Shaping a minibinder against a TerB family protein

The starting design is a 63-residue helical minibinder that lays its fourth helix against the target, a TerB family tellurite resistance protein from Bacteroidales.

Target sequence: MLTQNQKIAFTSILIEMANADGLIDARECVAVKKILSSLGVDNETFLLAREIPLPLAIDVMENASTEGKIFLAKKLVEVIDADEKVADTEIALLNAVAHRLKIDSYFK

Starting design: MSLKEQLKEIFDTPAILEALGGNEEHLEEFIDFIASKVRESGDMESVLRNSGAYFIEFMFSLN

The predicted pose of the binder on its target:
């Protein structure tokens, strides 16, 4: 379970994933929107998360439970898989996050 | 070519329309939303690089 600050950090990381390729990937954006809505993230929380630098968001997620960290990694995979295209920048972001959170062993 | 016409060439696509549930009014509103962000910043390249985040923000604004 994520605290409110961890939800903001989680959202910031998903935003970074959605922007990894530059122009909109519509299916990835829909996937991100659905994930955030399921967590109760509203427009105000989303706008706050946009202001959080990625390194700070990862620092906040370092304090999450192992289950919360794995949840983040699984949702990042879900976003990457939202369509048939997988960008190298998206894979690099996923790997960096998993490494920083010490959960590399939970994905391939 | 006007700013709005340039943005339509980029964002008026079947994939984006589908993500908006096929609603052409929402697509036009999204293009106007992006245009407002470009005018506010004066930096079209920066807005385009963040277009995914802006699209998600726009979707949150719809009820």
């Amino acid at each position: 379970m994520l605290t409110q600050n961890q939800k903001i950090a989680f959202t910031s990381i998903l935003i970074e994933m959605a922007n990894a390729d530059g122009l909109i990937d519509a299916r990835e954006c829909v996937a991100v929107k659905k994930i955030l809505s399921s967590l109760g993230v509203d427009n105000e929380t989303f706008l706050l998360a946009r202001e959080i630098p990625l390194p700070l968001a990862i620092d906040v997620m370092e304090n999450a439970s192992t289950e919360g960290k794995i949840f983040l990694a699984k949702k990042l995979v879900e976003v990457i898989d939202a369509d048939e295209k997988v960008a190298d920048t998206e894979i690099a972001l996923l790997n960096a996050v998993a490494h920083r959170l010490k959960i590399d062993s939970y994905f391939k | 070519m006007s700013l709005k016409e340039q943005l339509k060439e980029i964002f008026d696509t079947p994939a984006i329309l589908e993500a908006l549930g096929g609603n052409e009014e929402h697509l036009e509103e999204f293009i106007d939303f992006i245009a407002s962000k470009v005018r506010e910043s004066g930096d079209m390249e920066s807005v385009l690089r963040n277009s995914g985040a802006y699209f998600i923000e726009f979707m949150f604004s719809l009820n």

Along that helix, binder Phe55, Ile56, Met59 and Phe60 cover a target surface that includes Cys29, Val32, Lys33 and Phe46. Nearby, the binder makes polar contacts with target Asn19 and Arg50, and gathers hydrophobic side chains around a target loop bearing Leu23 and Ile24. Every structure and effect here is predicted, and none is measured. Each candidate is made from the best design so far, the parent sequence, and compared with it.

What happens when the binder takes Gly52Ser and Glu57Gln together? The backbone of Gly52 hydrogen-bonds to target Asn19, while Glu57 lies against target Phe46 and Leu47 and forms a salt bridge with Arg50. The pair is predicted to be advantageous and enters the parent sequence. Ser52 keeps the backbone bond, touches target Ala18 and Asn19, and adds a hydrogen bond to the Ala18 backbone. Gln57 trades the salt bridge for a hydrogen bond. The added anchoring may help, though neither swap can be credited alone.

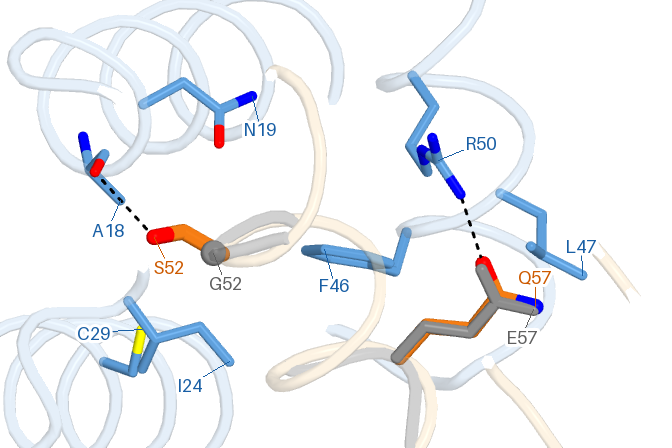
Gly52Ser and Glu57Gln, with old side chains gray, new ones orange, and target residues including Ala18, Asn19 and Arg50 blue. Throughout, dashed lines are the polar contacts of just the one model drawn; the text goes by what most predictions agree on, which may be fewer bonds.

How do Ser51Leu and Met59Leu fare on the same helix? Ser51 touches target Ile24, and Met59 spans target Cys29 and Lys33. This candidate is predicted to be severely damaging. Leu51 still meets Ile24, but Leu59 loses Cys29. Binder Phe55 gains target Ala26, while binder Ile10 and Leu48 leave target Leu23. The branched leucines may seat the helix differently.

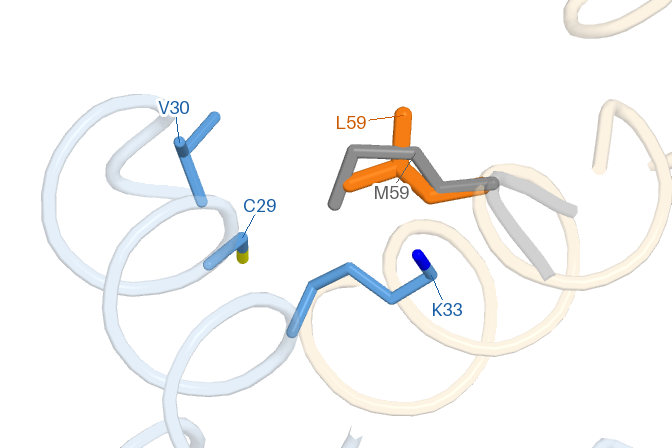
Met59Leu beside target Cys29, Val30 and Lys33.

What about two amides, Ala53Asn and Met59Gln? Ala53 rests against target Arg50 and bonds through its backbone to Asn19, and Met59 meets target Cys29 and Lys33. The combination is predicted to be very damaging. Asn53 only grazes the target, without that bond, Gln59 keeps just Lys33, and contacts with target Leu23 thin out. Position 53 may need a small residue, position 59 a nonpolar one, or both.

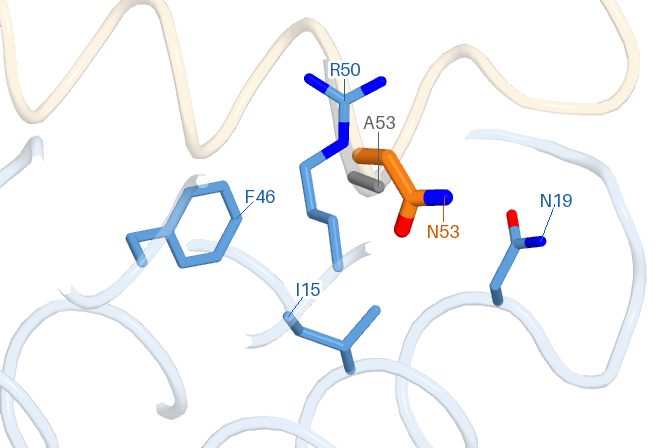
Ala53Asn among target Ile15, Asn19, Phe46 and Arg50.

And if Met59Gln comes with Phe60Asn? Next to the methionine's patch on target Cys29 and Lys33, binder Phe60 reaches target Lys33, Leu36, Val41, Asp42, Asn43 and Phe46. These swaps are predicted to be highly damaging. The binder cannot be placed reliably, so its new contacts are unknown. A small amide is probably a poor substitute for a broad aromatic ring.

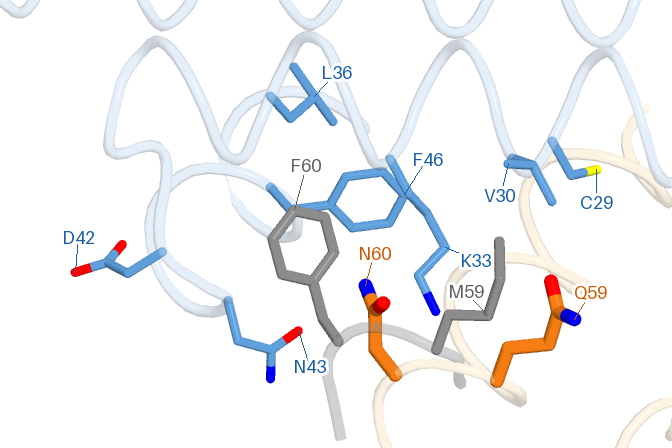
Met59Gln and Phe60Asn, with target residues including Cys29, Lys33, Leu36 and Phe46.

What does Ile56Lys do on its own? Binder Ile56 sits among target Cys29, Val32 and Phe46. The swap is predicted to be severely damaging, and no trustworthy binding arrangement emerges. The likely reason is the cost of taking a charged amine out of water and into a hydrophobic site.

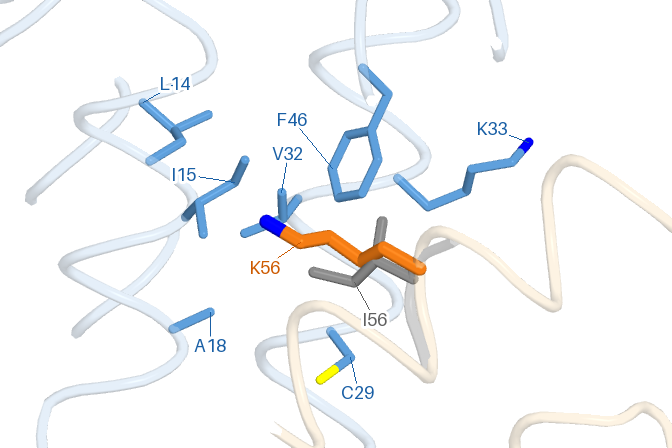
Ile56Lys laid onto the parent sequence's pose, near target Cys29, Val32 and Phe46.

What follows from Ser52Met with Phe60Glu? Ser52 hydrogen-bonds to target Ala18 and Asn19, and Phe60 occupies the site around target Leu36 and Phe46. Together they are predicted to be strongly damaging, and the binder's position becomes uncertain. Methionine lacks serine's hydroxyl and may crowd its site, while glutamate brings charge to hydrophobic neighbours. Either could be responsible.

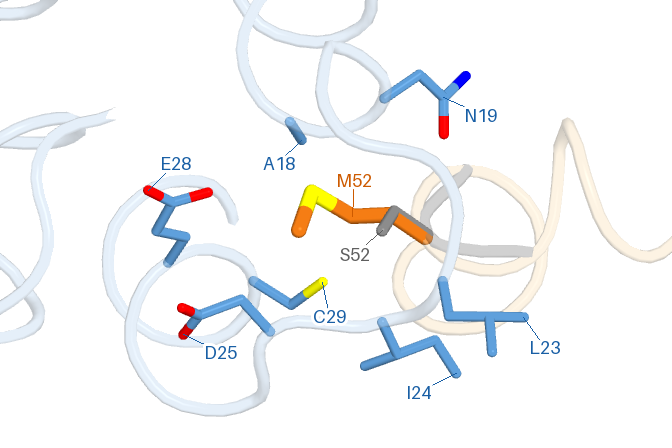
Ser52Met laid onto the parent sequence's pose, near target Ala18, Asn19 and Ile24.

Away from the fourth helix, what is the effect of Phe11Lys? Phe11, in a binder loop, leans against target Leu23 and Ile24. This single swap is predicted to be very damaging. Lys11 finds no lasting contact, and binder Ile10 and Leu48 lose Leu23, although binder Phe55 picks up target Ala26. The ring probably helps hold together the hydrophobic cluster around the target loop.

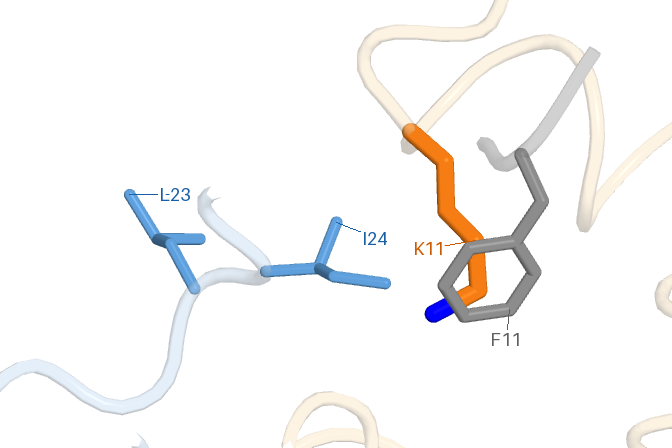
Phe11Lys beside target Leu23 and Ile24.

What would you expect of Pro14Glu? Pro14 lies in the binder's second helix and has no stable contact with the target. The swap is predicted to be advantageous and joins Ser52 and Gln57 in the parent sequence. Glu14 makes no stable contact either, so the interface does not explain the gain. Glutamate may simply suit this helix better.

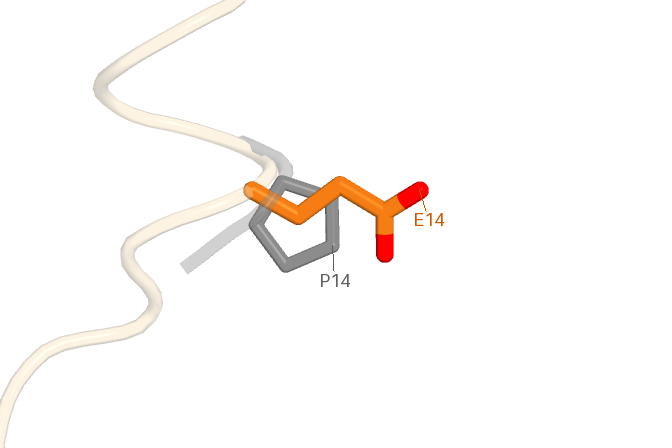
Pro14Glu, with no target residue close enough to draw.

How about its neighbour, with Thr13Val? Binder Thr13 also has no regular partner on the target. Valine is predicted to be tolerated, with essentially no change, and is not carried forward. It too stays off the interface, which may explain the indifference.

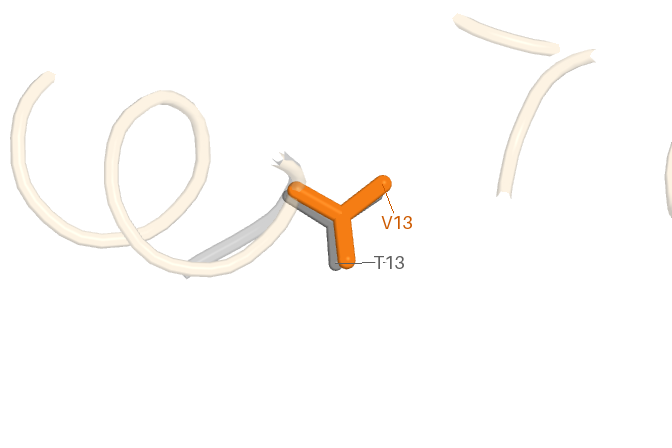
Thr13Val, with no target residue within drawing range.

What comes of enlarging two side chains through Ile16Phe and Phe60Tyr? Ile16, in the second helix, touches target Ile24, and Phe60 contacts target Leu36, Phe46 and their neighbours. The pair is predicted to be damaging. Phe16 adds target Ala26, Tyr60 hydrogen-bonds to the backbone of target Val41, and binder Ser52 gains a bond to target Asn19. However, Tyr60 loses Leu36, and binder Ile10, Phe30 and Leu48 lose their hold on the target loop. The new bonds apparently do not repay the lost packing.

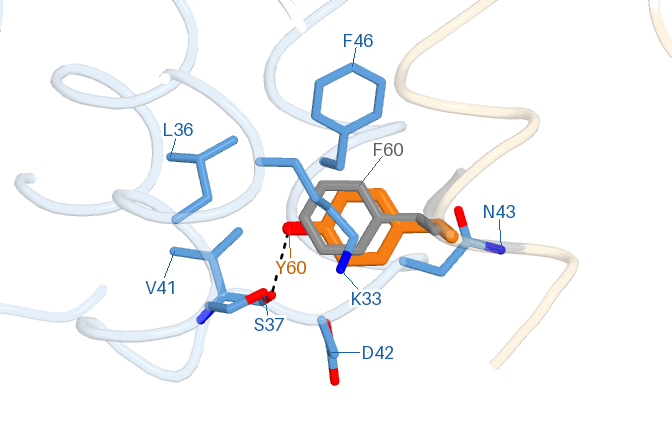
Phe60Tyr among target residues including Lys33, Leu36, Val41 and Phe46.

Where do Ser51Tyr and Met59Asp lead? In the current parent sequence, Ser51 hydrogen-bonds to the backbone of target Ile24, and Met59 covers target Cys29, Val30 and Lys33. The candidate is predicted to be severely damaging. Tyr51 touches target Ile24, Asp25 and Cys29 but lacks the bond, and Asp59 exchanges its packing for a salt bridge with Lys33. Binder Ile10, Ile16 and Phe30 lose the target loop. Tyrosine may wedge the surfaces apart, and a salt bridge may be poor compensation for nonpolar contact.

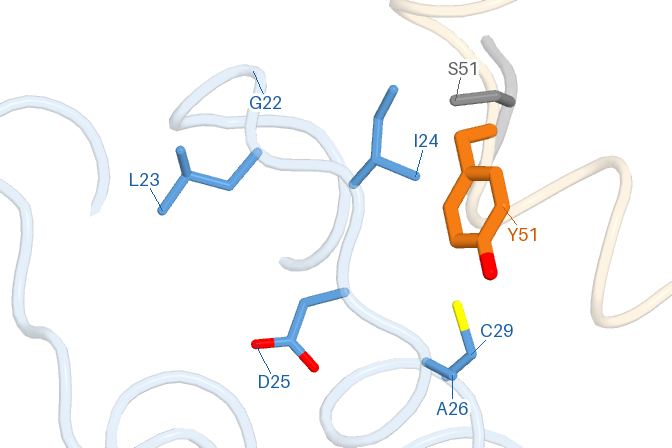
Ser51Tyr near target residues including Ile24, Asp25 and Cys29.

Does Arg49Lys make a difference? Arg49, on the binder's fourth helix, only brushes target Asn19 and Gly22. The swap is predicted to be tolerated but neutral, so the parent sequence stands. Lysine keeps both the charge and the glancing contact, probably leaving the interface much as it was.

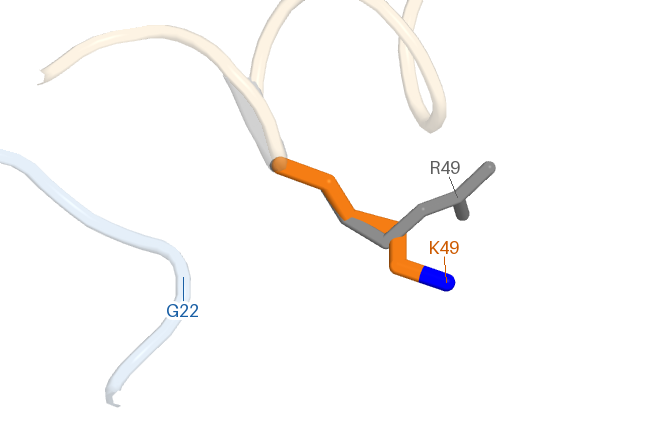
Arg49Lys beside target Gly22.

What if Phe11Leu is paired with Ala19Arg? Phe11 rests on target Leu23 and Ile24, while Ala19, in the binder's second helix, just reaches target Ala26 and Val30. This is predicted to be highly damaging. Leu11 retains only a faint contact with Ile24. Arg19 now lies against target Ala26, Arg27 and Val30, bringing its positive charge close to that of Arg27. Repulsion may add to the loss of the ring, though the effects cannot be separated.

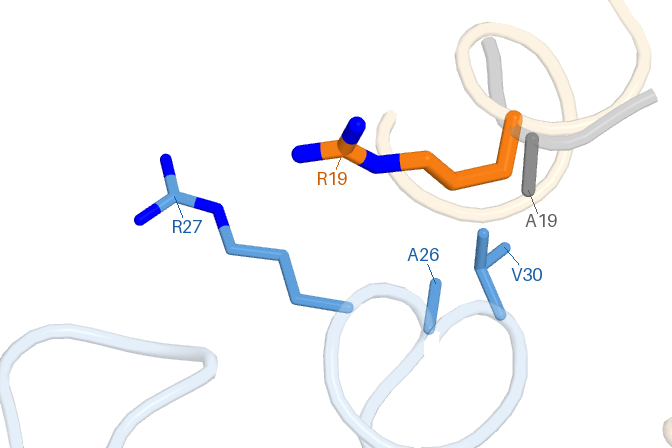
Ala19Arg facing target Ala26, Arg27 and Val30.

How does the binder respond to Ile10Lys? Ile10, in its first helix, contacts target Leu23. Lysine is predicted to be tolerated, leaving the design about level, and is not kept. Lys10 only skims Leu23, which suggests that losing this contact was not by itself what hurt earlier candidates.

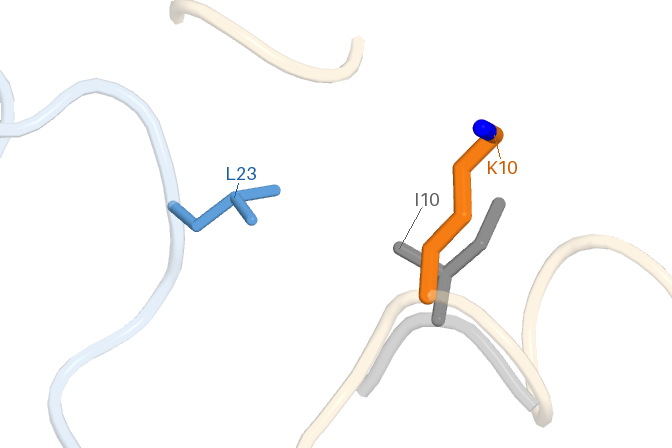
Ile10Lys beside target Leu23.

What happens when Arg49Ala removes a charge and most of a side chain? The binder's arginine lightly touches target Asn19 and Gly22. Alanine is predicted to be tolerated, with no real gain or loss, and the parent sequence is unchanged. The same faint contacts remain, so the charge seems dispensable.

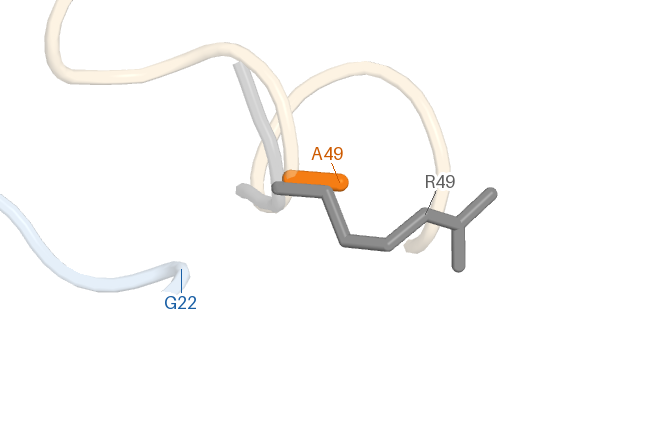
Arg49Ala beside target Gly22.

And what of Arg49His, which puts a ring where the arginine grazes target Asn19 and Gly22? This swap is predicted to be tolerated, making no clear difference, and Arg49 stays. Histidine meets the same residues just as lightly, as one would expect at the rim of an interface.

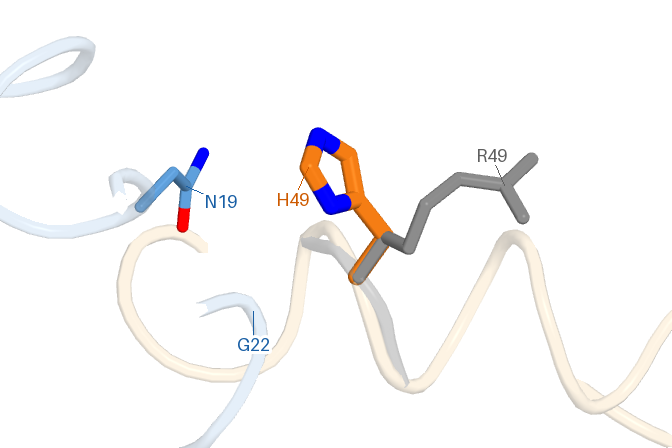
Arg49His near target Asn19 and Gly22.

The best design therefore carries Pro14Glu, Gly52Ser and Glu57Gln. Together they are predicted to be strongly advantageous over the start, and the interface is modelled with confidence.

Final design: MSLKEQLKEIFDTEAILEALGGNEEHLEEFIDFIASKVRESGDMESVLRNSSAYFIQFMFSLN

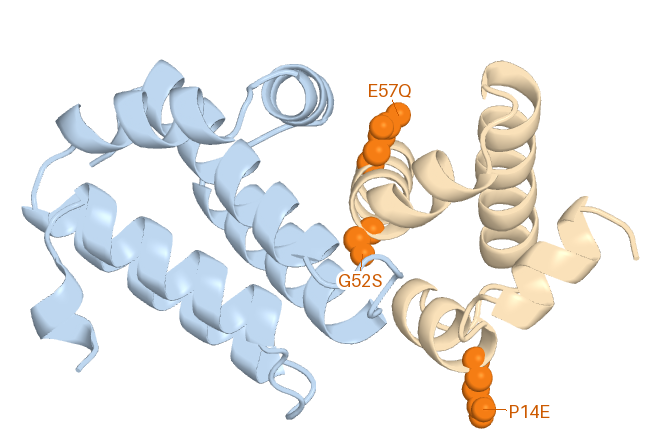
The final complex, with the target pale blue, the binder pale orange, and the side chains changed by Pro14Glu, Gly52Ser and Glu57Gln as orange spheres.

So what does this target want from a binder? The predictions favor a hydrophobic Ile56 against target Cys29, Val32 and Phe46, and an aromatic Phe11 over target Leu23 and Ile24, both supported by single swaps. Paired swaps, which are less decisive, point to a flexible nonpolar Met59, an unsubstituted ring at Phe60, and small residues at binder positions 51 to 53. There, Ser51 and Ser52 hydrogen-bond to the target backbone, while nearby Gln57 bonds to target Arg50. Off the interface, glutamate is favored over proline at binder position 14, and positions 10, 13 and 49 accept the swaps tried.

The predictions argue against charge at binder positions 11 and 56, and more tentatively against bulk at 51 to 53, polar replacements at 59 and 60, and positive charge beside target Arg27. They favor new polar bonds where the hydrophobic packing stays intact.